# Side-chain changes in a nanobody against a bHLH domain-containing protein

The target was a bHLH domain-containing protein from Onchocercidae, possibly a single domain of it.

Target sequence: MLRAEAEKSDSEQGKVLTKKANKPLMERKRRARINKCLLEMRQMLVDDNRNGSPNYSKWEKADILEMSVDYIRQLKRRIAVNSKAKQPFSLPYFVDGFSNCVREMQNYTLLEKWSADMREYNSRLTSHLTARLQLFLNEPIMKVTVKQQ

Starting nanobody, numbered sequentially along the chain: QVQLVESGGSLVQPGGSLRLSCAASGRGTIVETVGWFRQAPGKEREFVAAIDLSRGYTNYADSAKGRFTLSRDNTKNTVYLQMNSLKPDDTAVYYCAALAYDPNSPLQINKEYWGQGTQVTVSS

The two are predicted to dock like this:
């Protein structure tokens, strides 16, 4: 009976045809994903780059990729410099500098002829600055820094 | 903690002279500024003179200029007020004030300290 073999052949051919039909669609989906990424990279480079080429609309895929690599290299250099700069912070120097400024303001009140109102204002100001320094020292991030020193 | 001790207050005739002393005591503190104030009966306390000990800068009230001179001991623990050509209007209790901080304190902020005062009387 040819009908039973034809049904089996149609089922296997349908399976093969389904597989063949999916290759072109998967390739289009892959290209669309790549092109979307390239478009987004171009937009990021235009938004952040002030030294870039004036003809961004004519950039080839290779140009976008090369400029993106260069930009990532620039960012990595900036991060490395910033990591080294973190080491110059000294809590004792900061506290000493801040405290010295407050003392200069206090000394100025005694060394100059001020009205009682101006002396009271300066007293409130220096008390405010002192309280701000204490709040700074009590922040969670500063507690970790003080312990490590 | 700083303690200030004034001395040298006395009765003197008009045109006379006195030297007031302000001795600061207190281990582990740094005195930055010393000032002299005075208060006559029924009047507000008024500024007379002050010295910045780190720079030697001095400032005088108009009533003190030309008659009063601030100086300090070579040890820097004592400040002097030389008062010349004294007038009856100079009669007052003279107070020493100091701004000082503890260099071992986390904040190193000045505190204000006052002596108990010394009486100066200029009487004809």
């Amino acid at each position: 009976m040819l009908r039973a073999e034809a049904e089996k052949s149609d089922s296997e051919q349908g399976k093969v045809l389904t597989k063949k039909a999916n290759k072109p669609l998967m390739e289009r989906k892959r290209r669309a994903r790549i092109n979307k990424c390239l478009l987004e990279m171009r937009q990021m480079l235009v938004d952040d780059n002030r030294n870039g080429s004036p003809n961004y609309s004519k950039w080839e895929k290779a140009d976008i990729l090369e400029m993106s690599v260069d930009y990532i290299r620039q960012l990595k250099r900036r991060i490395a410099v910033n990591s080294k700069a973190k080491q110059p912070f000294s809590l004792p120097y900061f506290v000493d500098g801040f405290s010295n400024c407050v003392r200069e303001m206090q000394n100025y009140t005694l060394l100059e002829k001020w009205s009682a109102d101006m002396r009271e204002y300066n007293s409130r100001l220096t008390s405010h600055l002192t309280a701000r320094l204490q709040l700074f020292l009590n922040e969670p991030i500063m507690k970790v820094t003080v312990k490590q020193q | 903690q700083v303690q200030l001790v004034e001395s040298g207050g006395s009765l003197v005739q008009p045109g006379g002279s006195l030297r007031l002393s302000c001795a600061a005591s207190g281990r582990g503190t740094i005195v930055e500024t010393v000032g002299w104030f005075r208060q006559a009966p029924g009047k507000e306390r008024e500024f007379v003179a002050a010295i910045d000990l780190s720079r030697g800068y001095t400032n005088y009230a108009d009533s003190a200029k030309g008659r009063f001179t601030l100086s300090r001991d070579n040890t820097k623990n004592t400040v002097y007020l030389q008062m010349n050509s004294l007038k009856p209007d100079d009669t007052a209790v003279y107070y020493c004030a100091a701004l000082a901080y503890d260099p071992n304190s986390p904040l190193q902020i000045n505190k204000e300290y006052w002596g108990q005062g010394t009486q100066v009387t200029v009487s004809s």

All structures and binding outcomes here came from computed predictions, not measurements.

## Step 1: Positions 32 and 110

The nanobody was changed from E to L at position 32 in CDR1 and from N to H at position 110 in CDR3. Predicted affinity was far lower, and the starting design remained the parent sequence.

Binder E32 had formed a salt bridge with target R103, and both original residues had hydrogen-bonded to target N107. The variant could not be placed reliably. Lost charge pairing or the bulk of histidine may have disrupted this polar cluster.

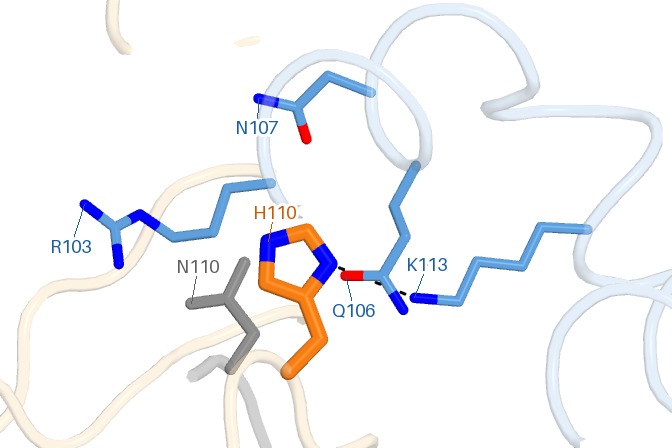
N to H at binder position 110, with the old side chain gray, the new one orange, and target R103, Q106, N107 and K113 blue. Each close-up shows one of several predicted models, with close polar atoms joined by dashes; the text goes by what most predictions agree on, which may be fewer bonds.

## Step 2: Positions 51 and 101

With I to P at position 51 in CDR2 and Y to A at position 101 in CDR3, the nanobody was predicted to bind much more weakly. Neither change was kept.

Binder I51 had only grazed target L111, while Y101 had rested against target R103. No dependable model of the new complex emerged. Proline removes a backbone hydrogen-bond donor and may have distorted the strand entering CDR2, while alanine offers little of tyrosine's packing surface.

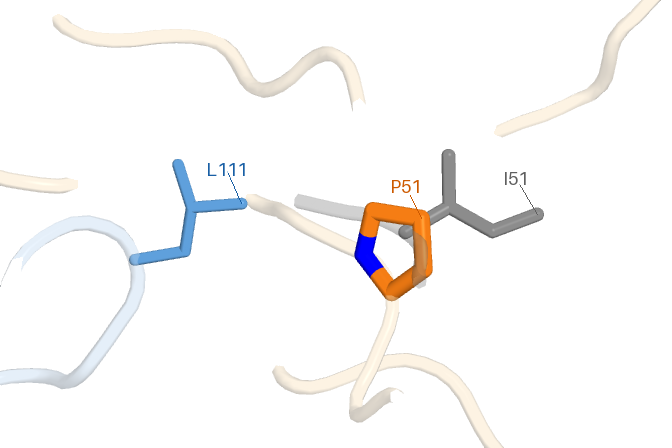
I to P at binder position 51, beside target L111.

## Step 3: Positions 32 and 52

Changing E to D at position 32 in CDR1 and D to H at position 52 in CDR2 left predicted affinity about the same, so the parent sequence stood.

The shorter acid retained the salt bridge to target R103 and the hydrogen bond to N107. Binder H52 still touched target L111 and added a hydrogen bond to N107, but binder Y57 lost its packing against L111. Gains and losses may have cancelled.

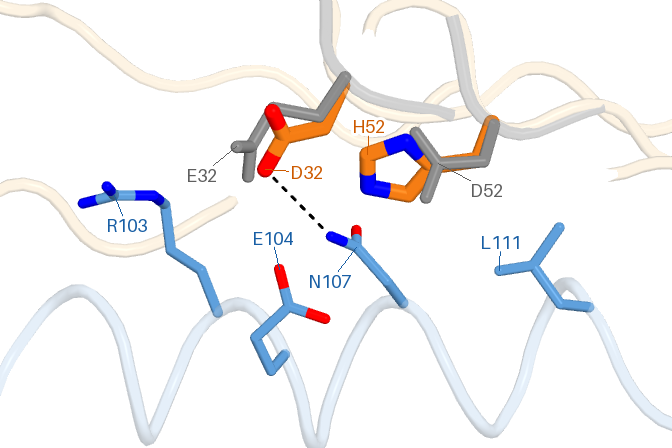
E to D at position 32 and D to H at position 52 near target R103, E104, N107 and L111, with the old binder overlaid on the new pose.

## Step 4: Positions 99 and 101

Two CDR3 changes, L to S at position 99 and Y to G at position 101, lowered predicted affinity and were discarded.

The binder's leucine had lain against target Q106, N107 and L110; serine offered only a hydrogen bond to N107. Glycine gave up the tyrosine's contact with target R103. Binder F47 gained packing against target L111 and E112, but apparently too little to offset the surface removed from CDR3.

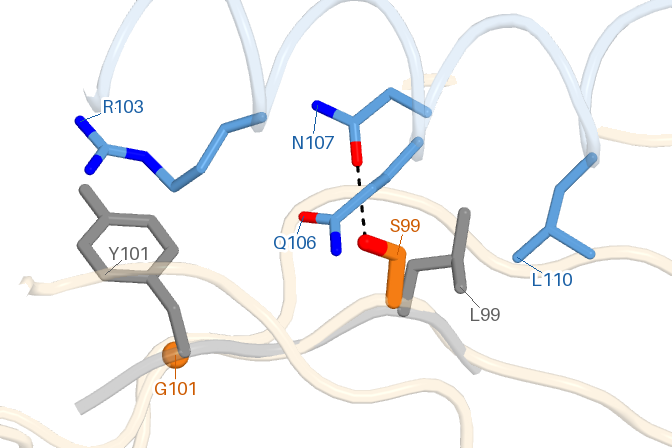
L to S at binder position 99 and Y to G at position 101, with target R103, Q106, N107 and L110.

## Step 5: Positions 109 and 110

This step combined I to T at position 109 with N to Q at position 110, both in CDR3. The variant was predicted to bind more weakly and was set aside.

Threonine lost the isoleucine's packing against target S99 and V102, merely brushing T130. Glutamine still hydrogen-bonded to target N107 but lost contact with Q106. New hydrogen bonds from binder Q108 to target D96 and R103 seemingly did not compensate.

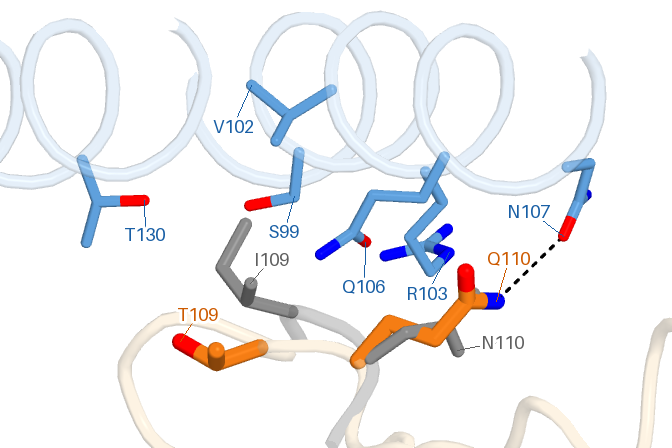
I to T at binder position 109 and N to Q at position 110, among target S99, V102, R103, Q106, N107 and T130.

## Step 6: Positions 35 and 109

After G to M at position 35 in CDR1 and I to Y at position 109 in CDR3, predicted affinity fell sharply. The parent sequence was retained.

Binder G35 had been in marginal contact with target L110, and I109 had sat against target S99 and V102. Both replacements added considerable volume, so crowding was plausible, although the modelled complex was too uncertain to show it.

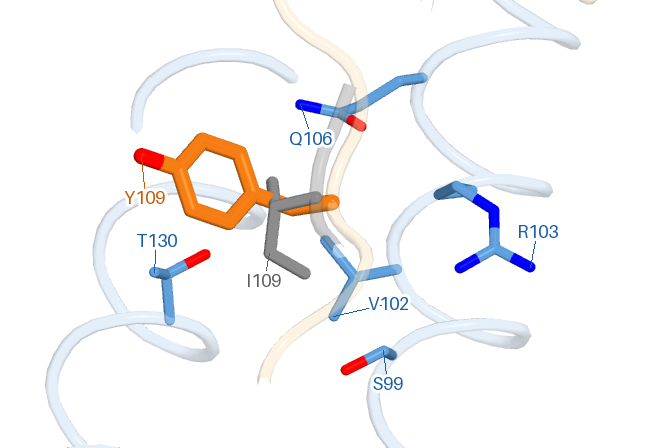
I to Y at binder position 109, overlaid on the parent's pose near target S99, V102, R103, Q106 and T130.

## Step 7: Positions 101 and 108

A variant carrying Y to S at position 101 and Q to N at position 108, both in CDR3, had lower predicted affinity and was dropped.

Both positions had engaged target R103, the tyrosine by packing and the glutamine through a backbone hydrogen bond. Serine made no persistent contact, and asparagine only skimmed target S99 and R103. A looser hold on this arginine was a likely explanation.

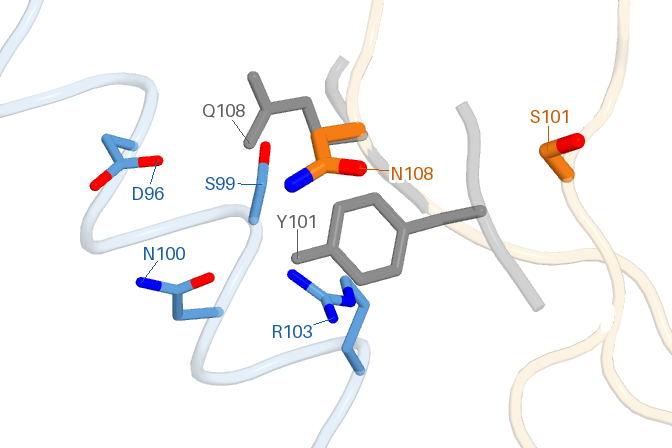
Y to S at binder position 101 and Q to N at position 108, with target D96, S99, N100 and R103.

## Step 8: Positions 57 and 110

The changes were Y to F at position 57 in CDR2 and N to S at position 110 in CDR3. Predicted affinity was essentially unchanged, and the parent sequence stayed.

Lacking the hydroxyl, phenylalanine lost the hydrogen bond to target E112, and it scarcely reached L111. Serine kept only the backbone hydrogen bond to target Q106. Meanwhile the binder's own E112 gained a salt bridge with target R119. Either this compensated, or the lost contacts had contributed little.

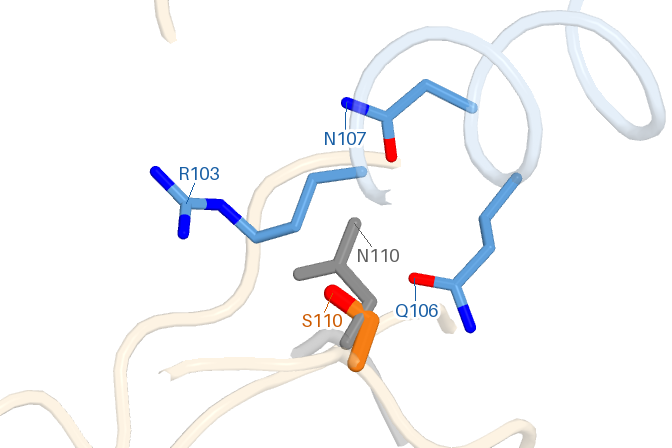
N to S at binder position 110, beside target R103, Q106 and N107.

## Step 9: Positions 106 and 107

With P to R at position 106 and L to I at position 107, both in CDR3, the nanobody was predicted to bind more tightly. This variant became the parent sequence.

Proline had hardly touched target V95, whereas arginine lay against target L137. Isoleucine kept the leucine's packing against target L133 and Q134 and also reached L137, although a backbone hydrogen bond to target S99 disappeared. Broader coverage of this largely nonpolar helical surface probably explained the pair's gain.

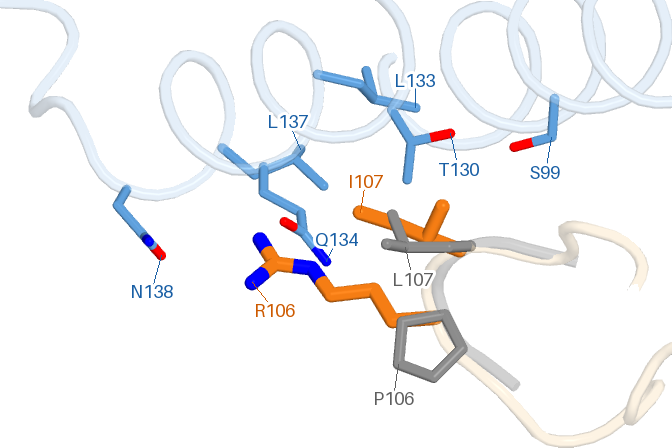
P to R at binder position 106 and L to I at position 107, with target S99, L133, Q134 and L137.

## Step 10: Positions 109 and 110

In CDR3, I to L at position 109 was paired with N to K at position 110. Predicted affinity was far lower, and both changes were rejected.

The variant had no trustworthy placement on the target. Lysine would have put a positive charge where asparagine had packed against target R103. Leucine preserved hydrophobicity, but its different branching may have fitted target S99 and V102 less well.

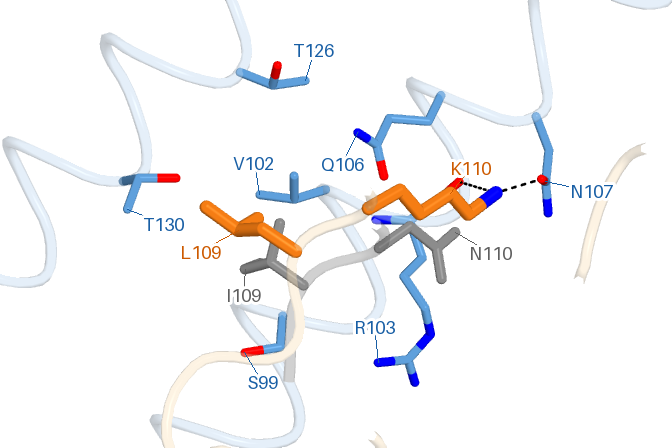
I to L at binder position 109 and N to K at position 110, near target S99, V102, R103, Q106 and N107.

## Step 11: Positions 33 and 108

Changing T to H at position 33 in CDR1 and Q to D at position 108 in CDR3 gave a nanobody predicted to bind much more weakly. It was not carried forward.

Binder T33 had hydrogen-bonded to target N107 and touched L110, while binder Q108 had made a backbone hydrogen bond to target R103. The new contacts could not be established. Histidine may have been too large, and aspartate may have been repelled by nearby target D96.

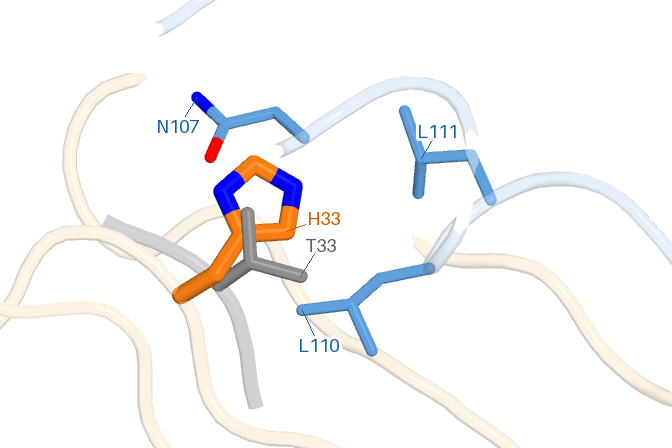
T to H at binder position 33, with target N107, L110 and L111.

## Step 12: Positions 52 and 109

Next came D to I at position 52 in CDR2 and I to E at position 109 in CDR3. Predicted affinity dropped steeply, leaving the parent sequence in place.

Binder position 52 packed against target L111 as before. Glutamate, however, left target S99 and V102 and hydrogen-bonded to T130. The contacts therefore pointed toward position 109, where a hydrogen bond may have been poor repayment for losing nonpolar packing and partly burying a charge.

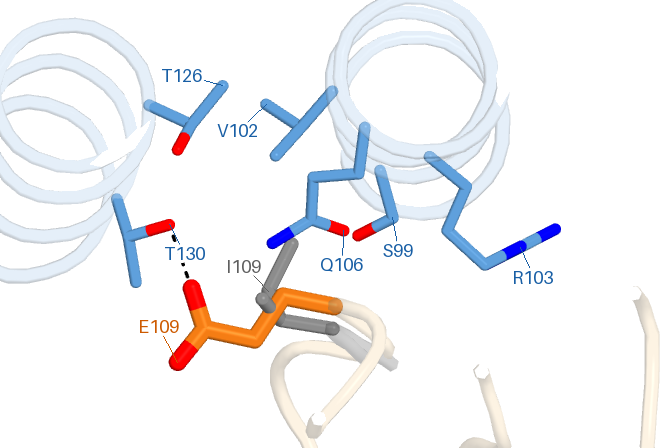
I to E at binder position 109, among target S99, V102, T126 and T130.

## Step 13: Positions 109 and 110

The CDR3 pair I to Q at position 109 and N to L at position 110 gave much lower predicted affinity and was not adopted.

A polar amide replaced the hydrocarbon against target V102, and a hydrocarbon replaced the amide bonded to target N107. This reversal plausibly mismatched both sites, though no reliable structure was available to confirm it.

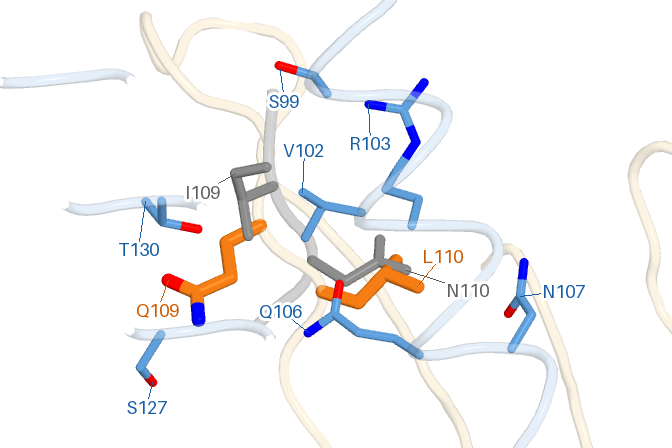
I to Q at binder position 109 and N to L at position 110, with target S99, V102, R103, Q106 and N107.

## Step 14: Positions 106 and 110

When CDR3 received R to F at position 106 and N to Q at position 110, predicted affinity was lower. The parent sequence was kept.

Phenylalanine packed against target V95 as well as L137, and glutamine preserved the hydrogen bonds to target Q106 and N107. Binder I107 lost contact with target Q134, but otherwise the contacts did not explain the decline. The same glutamine had accompanied a decline in step 5, which cast some suspicion on its extra length.

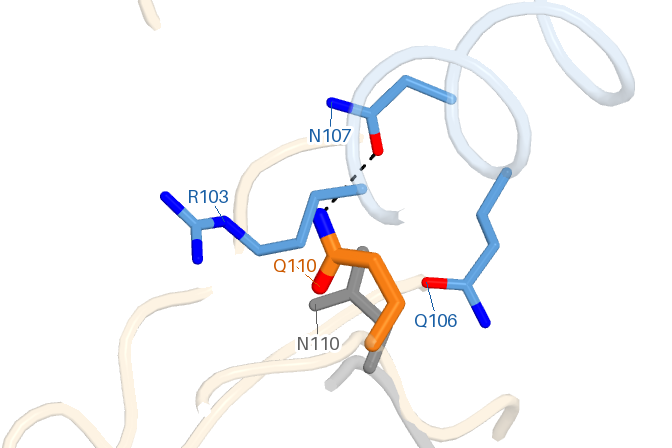
N to Q at binder position 110, beside target R103, Q106 and N107.

## Step 15: Positions 101 and 107

This step introduced Y to L at position 101 and the reversion I to L at position 107, both in CDR3. The variant was predicted to bind more weakly and was discarded.

Binder L101 made only glancing contact with target R103. Binder L107 recovered its backbone hydrogen bond to target S99, but both it and R106 lost target L137. Binder E32 also lost its hydrogen bond to target N107. Either change could have been responsible.

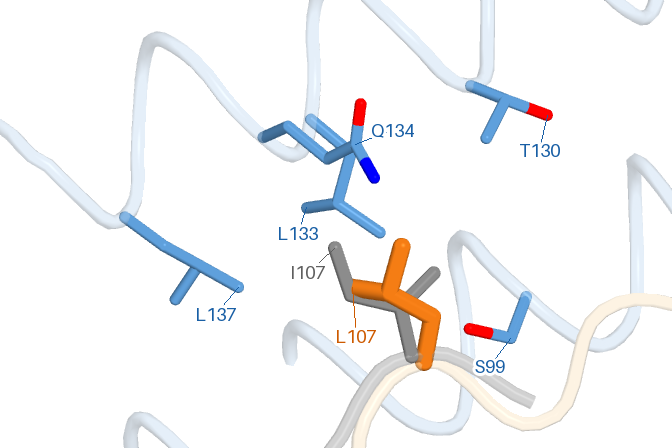
I to L at binder position 107, with target S99, T130, L133, Q134 and L137.

## Step 16: Positions 33 and 108

After T to V at position 33 in CDR1 and Q to R at position 108 in CDR3, predicted affinity was higher. Both changes entered the parent sequence.

Valine, similar to threonine in shape, gave up the hydrogen bond to target N107 but packed against N107, L110 and L111. Arginine kept the backbone hydrogen bond to target R103 and added a salt bridge with D96. Better nonpolar fit, charge pairing or both apparently outweighed a new close approach between like charges, binder K65 and target K113.

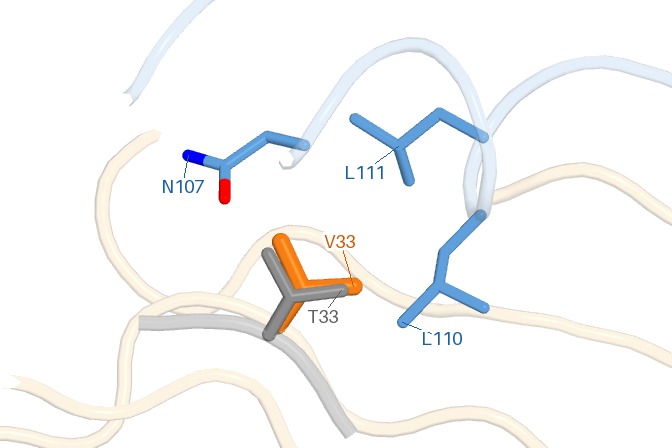
T to V at binder position 33, with target N107, L110 and L111.

## Step 17: Positions 56 and 99

A variant with G to D at position 56 in CDR2 and L to N at position 99 in CDR3 was predicted to bind more tightly, and it replaced the parent sequence.

Asparagine retained packing against target L110 while hydrogen-bonding to target N107 and the backbone of Q106, which probably suited this partly polar site. Binder position 56 made no lasting contact before or after, though an indirect effect remained possible. Elsewhere, binder F47 settled against target L111 and E112, and binder N59 hydrogen-bonded to that glutamate. Target K113 lost both its salt bridge with binder D62 and its proximity to binder K65.

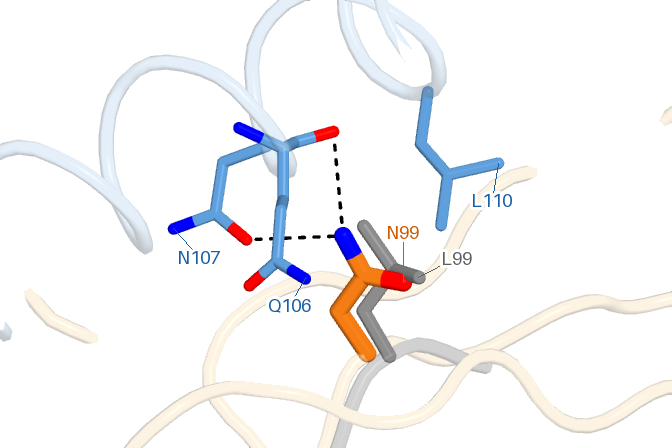
L to N at binder position 99, beside target Q106, N107 and L110.

## Step 18: Positions 55 and 98

Changing R to W at position 55 in CDR2 and A to W at position 98 in CDR3 lowered predicted affinity greatly. Neither change was retained.

Binder R55 had only brushed target L111, and binder A98 had barely reached target L110. The variant's placement was uncertain. Light contact need not mean spare room, and the large indole rings may have crowded the interface or disturbed the nanobody's own packing.

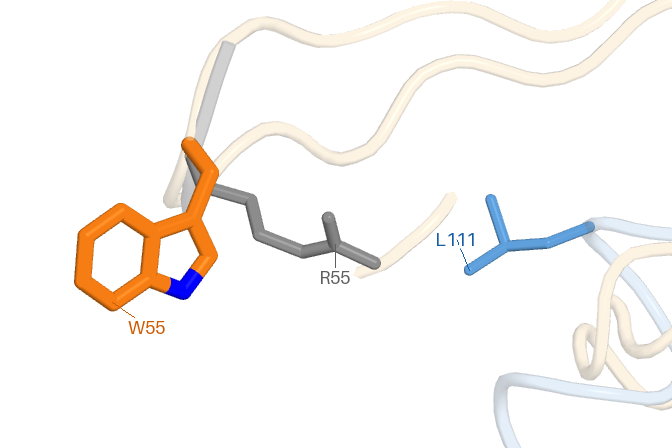
R to W at binder position 55, overlaid on the parent's pose beside target L111.

## The resulting design and the target's preferences

The best design was the one from step 17: QVQLVESGGSLVQPGGSLRLSCAASGRGTIVEVVGWFRQAPGKEREFVAAIDLSRDYTNYADSAKGRFTLSRDNTKNTVYLQMNSLKPDDTAVYYCAANAYDPNSRIRINKEYWGQGTQVTVSS

It carried the changes from steps 9, 16 and 17, giving V33, D56, N99, R106, I107 and R108. Its predicted affinity was far higher than that of the starting nanobody, and its interface was modelled with moderate confidence.

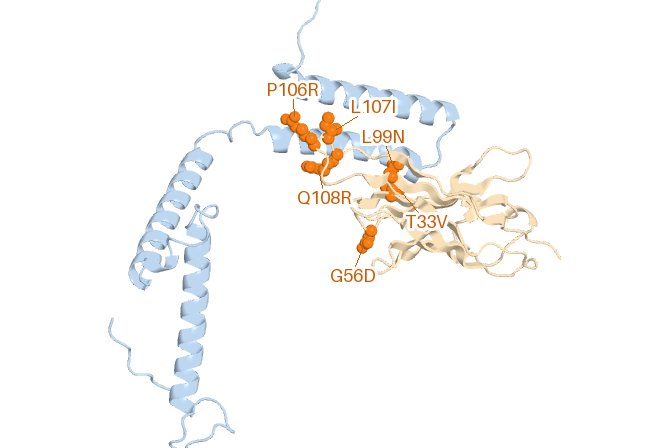
The whole final complex, with the target pale blue, the binder pale orange and side chains that differ from the start as orange spheres.

Because changes always came in pairs, preferences at single positions remained inferences. At the polar centre formed by target R103, Q106 and N107, the predictions favored an acid at binder position 32, tyrosine at 101, and asparagine at 99 and 110. Serine was tolerated at 110, whereas every larger residue tried there accompanied lower predicted affinity.

Around this centre, they favored compact, branched nonpolar side chains: binder V33 against target L110 and L111, binder I107 against target L133 and L137, and binder I109 against target V102. Binder F37, F47 and Y57 added aromatic packing around target L110 and L111. Arginine suited binder position 106, where it reached target L137, and position 108, where it paired with target D96.

The predictions disfavored variants that replaced binder Y101 or I109, put proline at 51 or an acid at 108, or added bulky side chains at 33, 35, 55 or 98. Overall, they favored close-fitting hydrocarbon on the target's nonpolar helical surfaces, with short polar groups meeting the amides between them.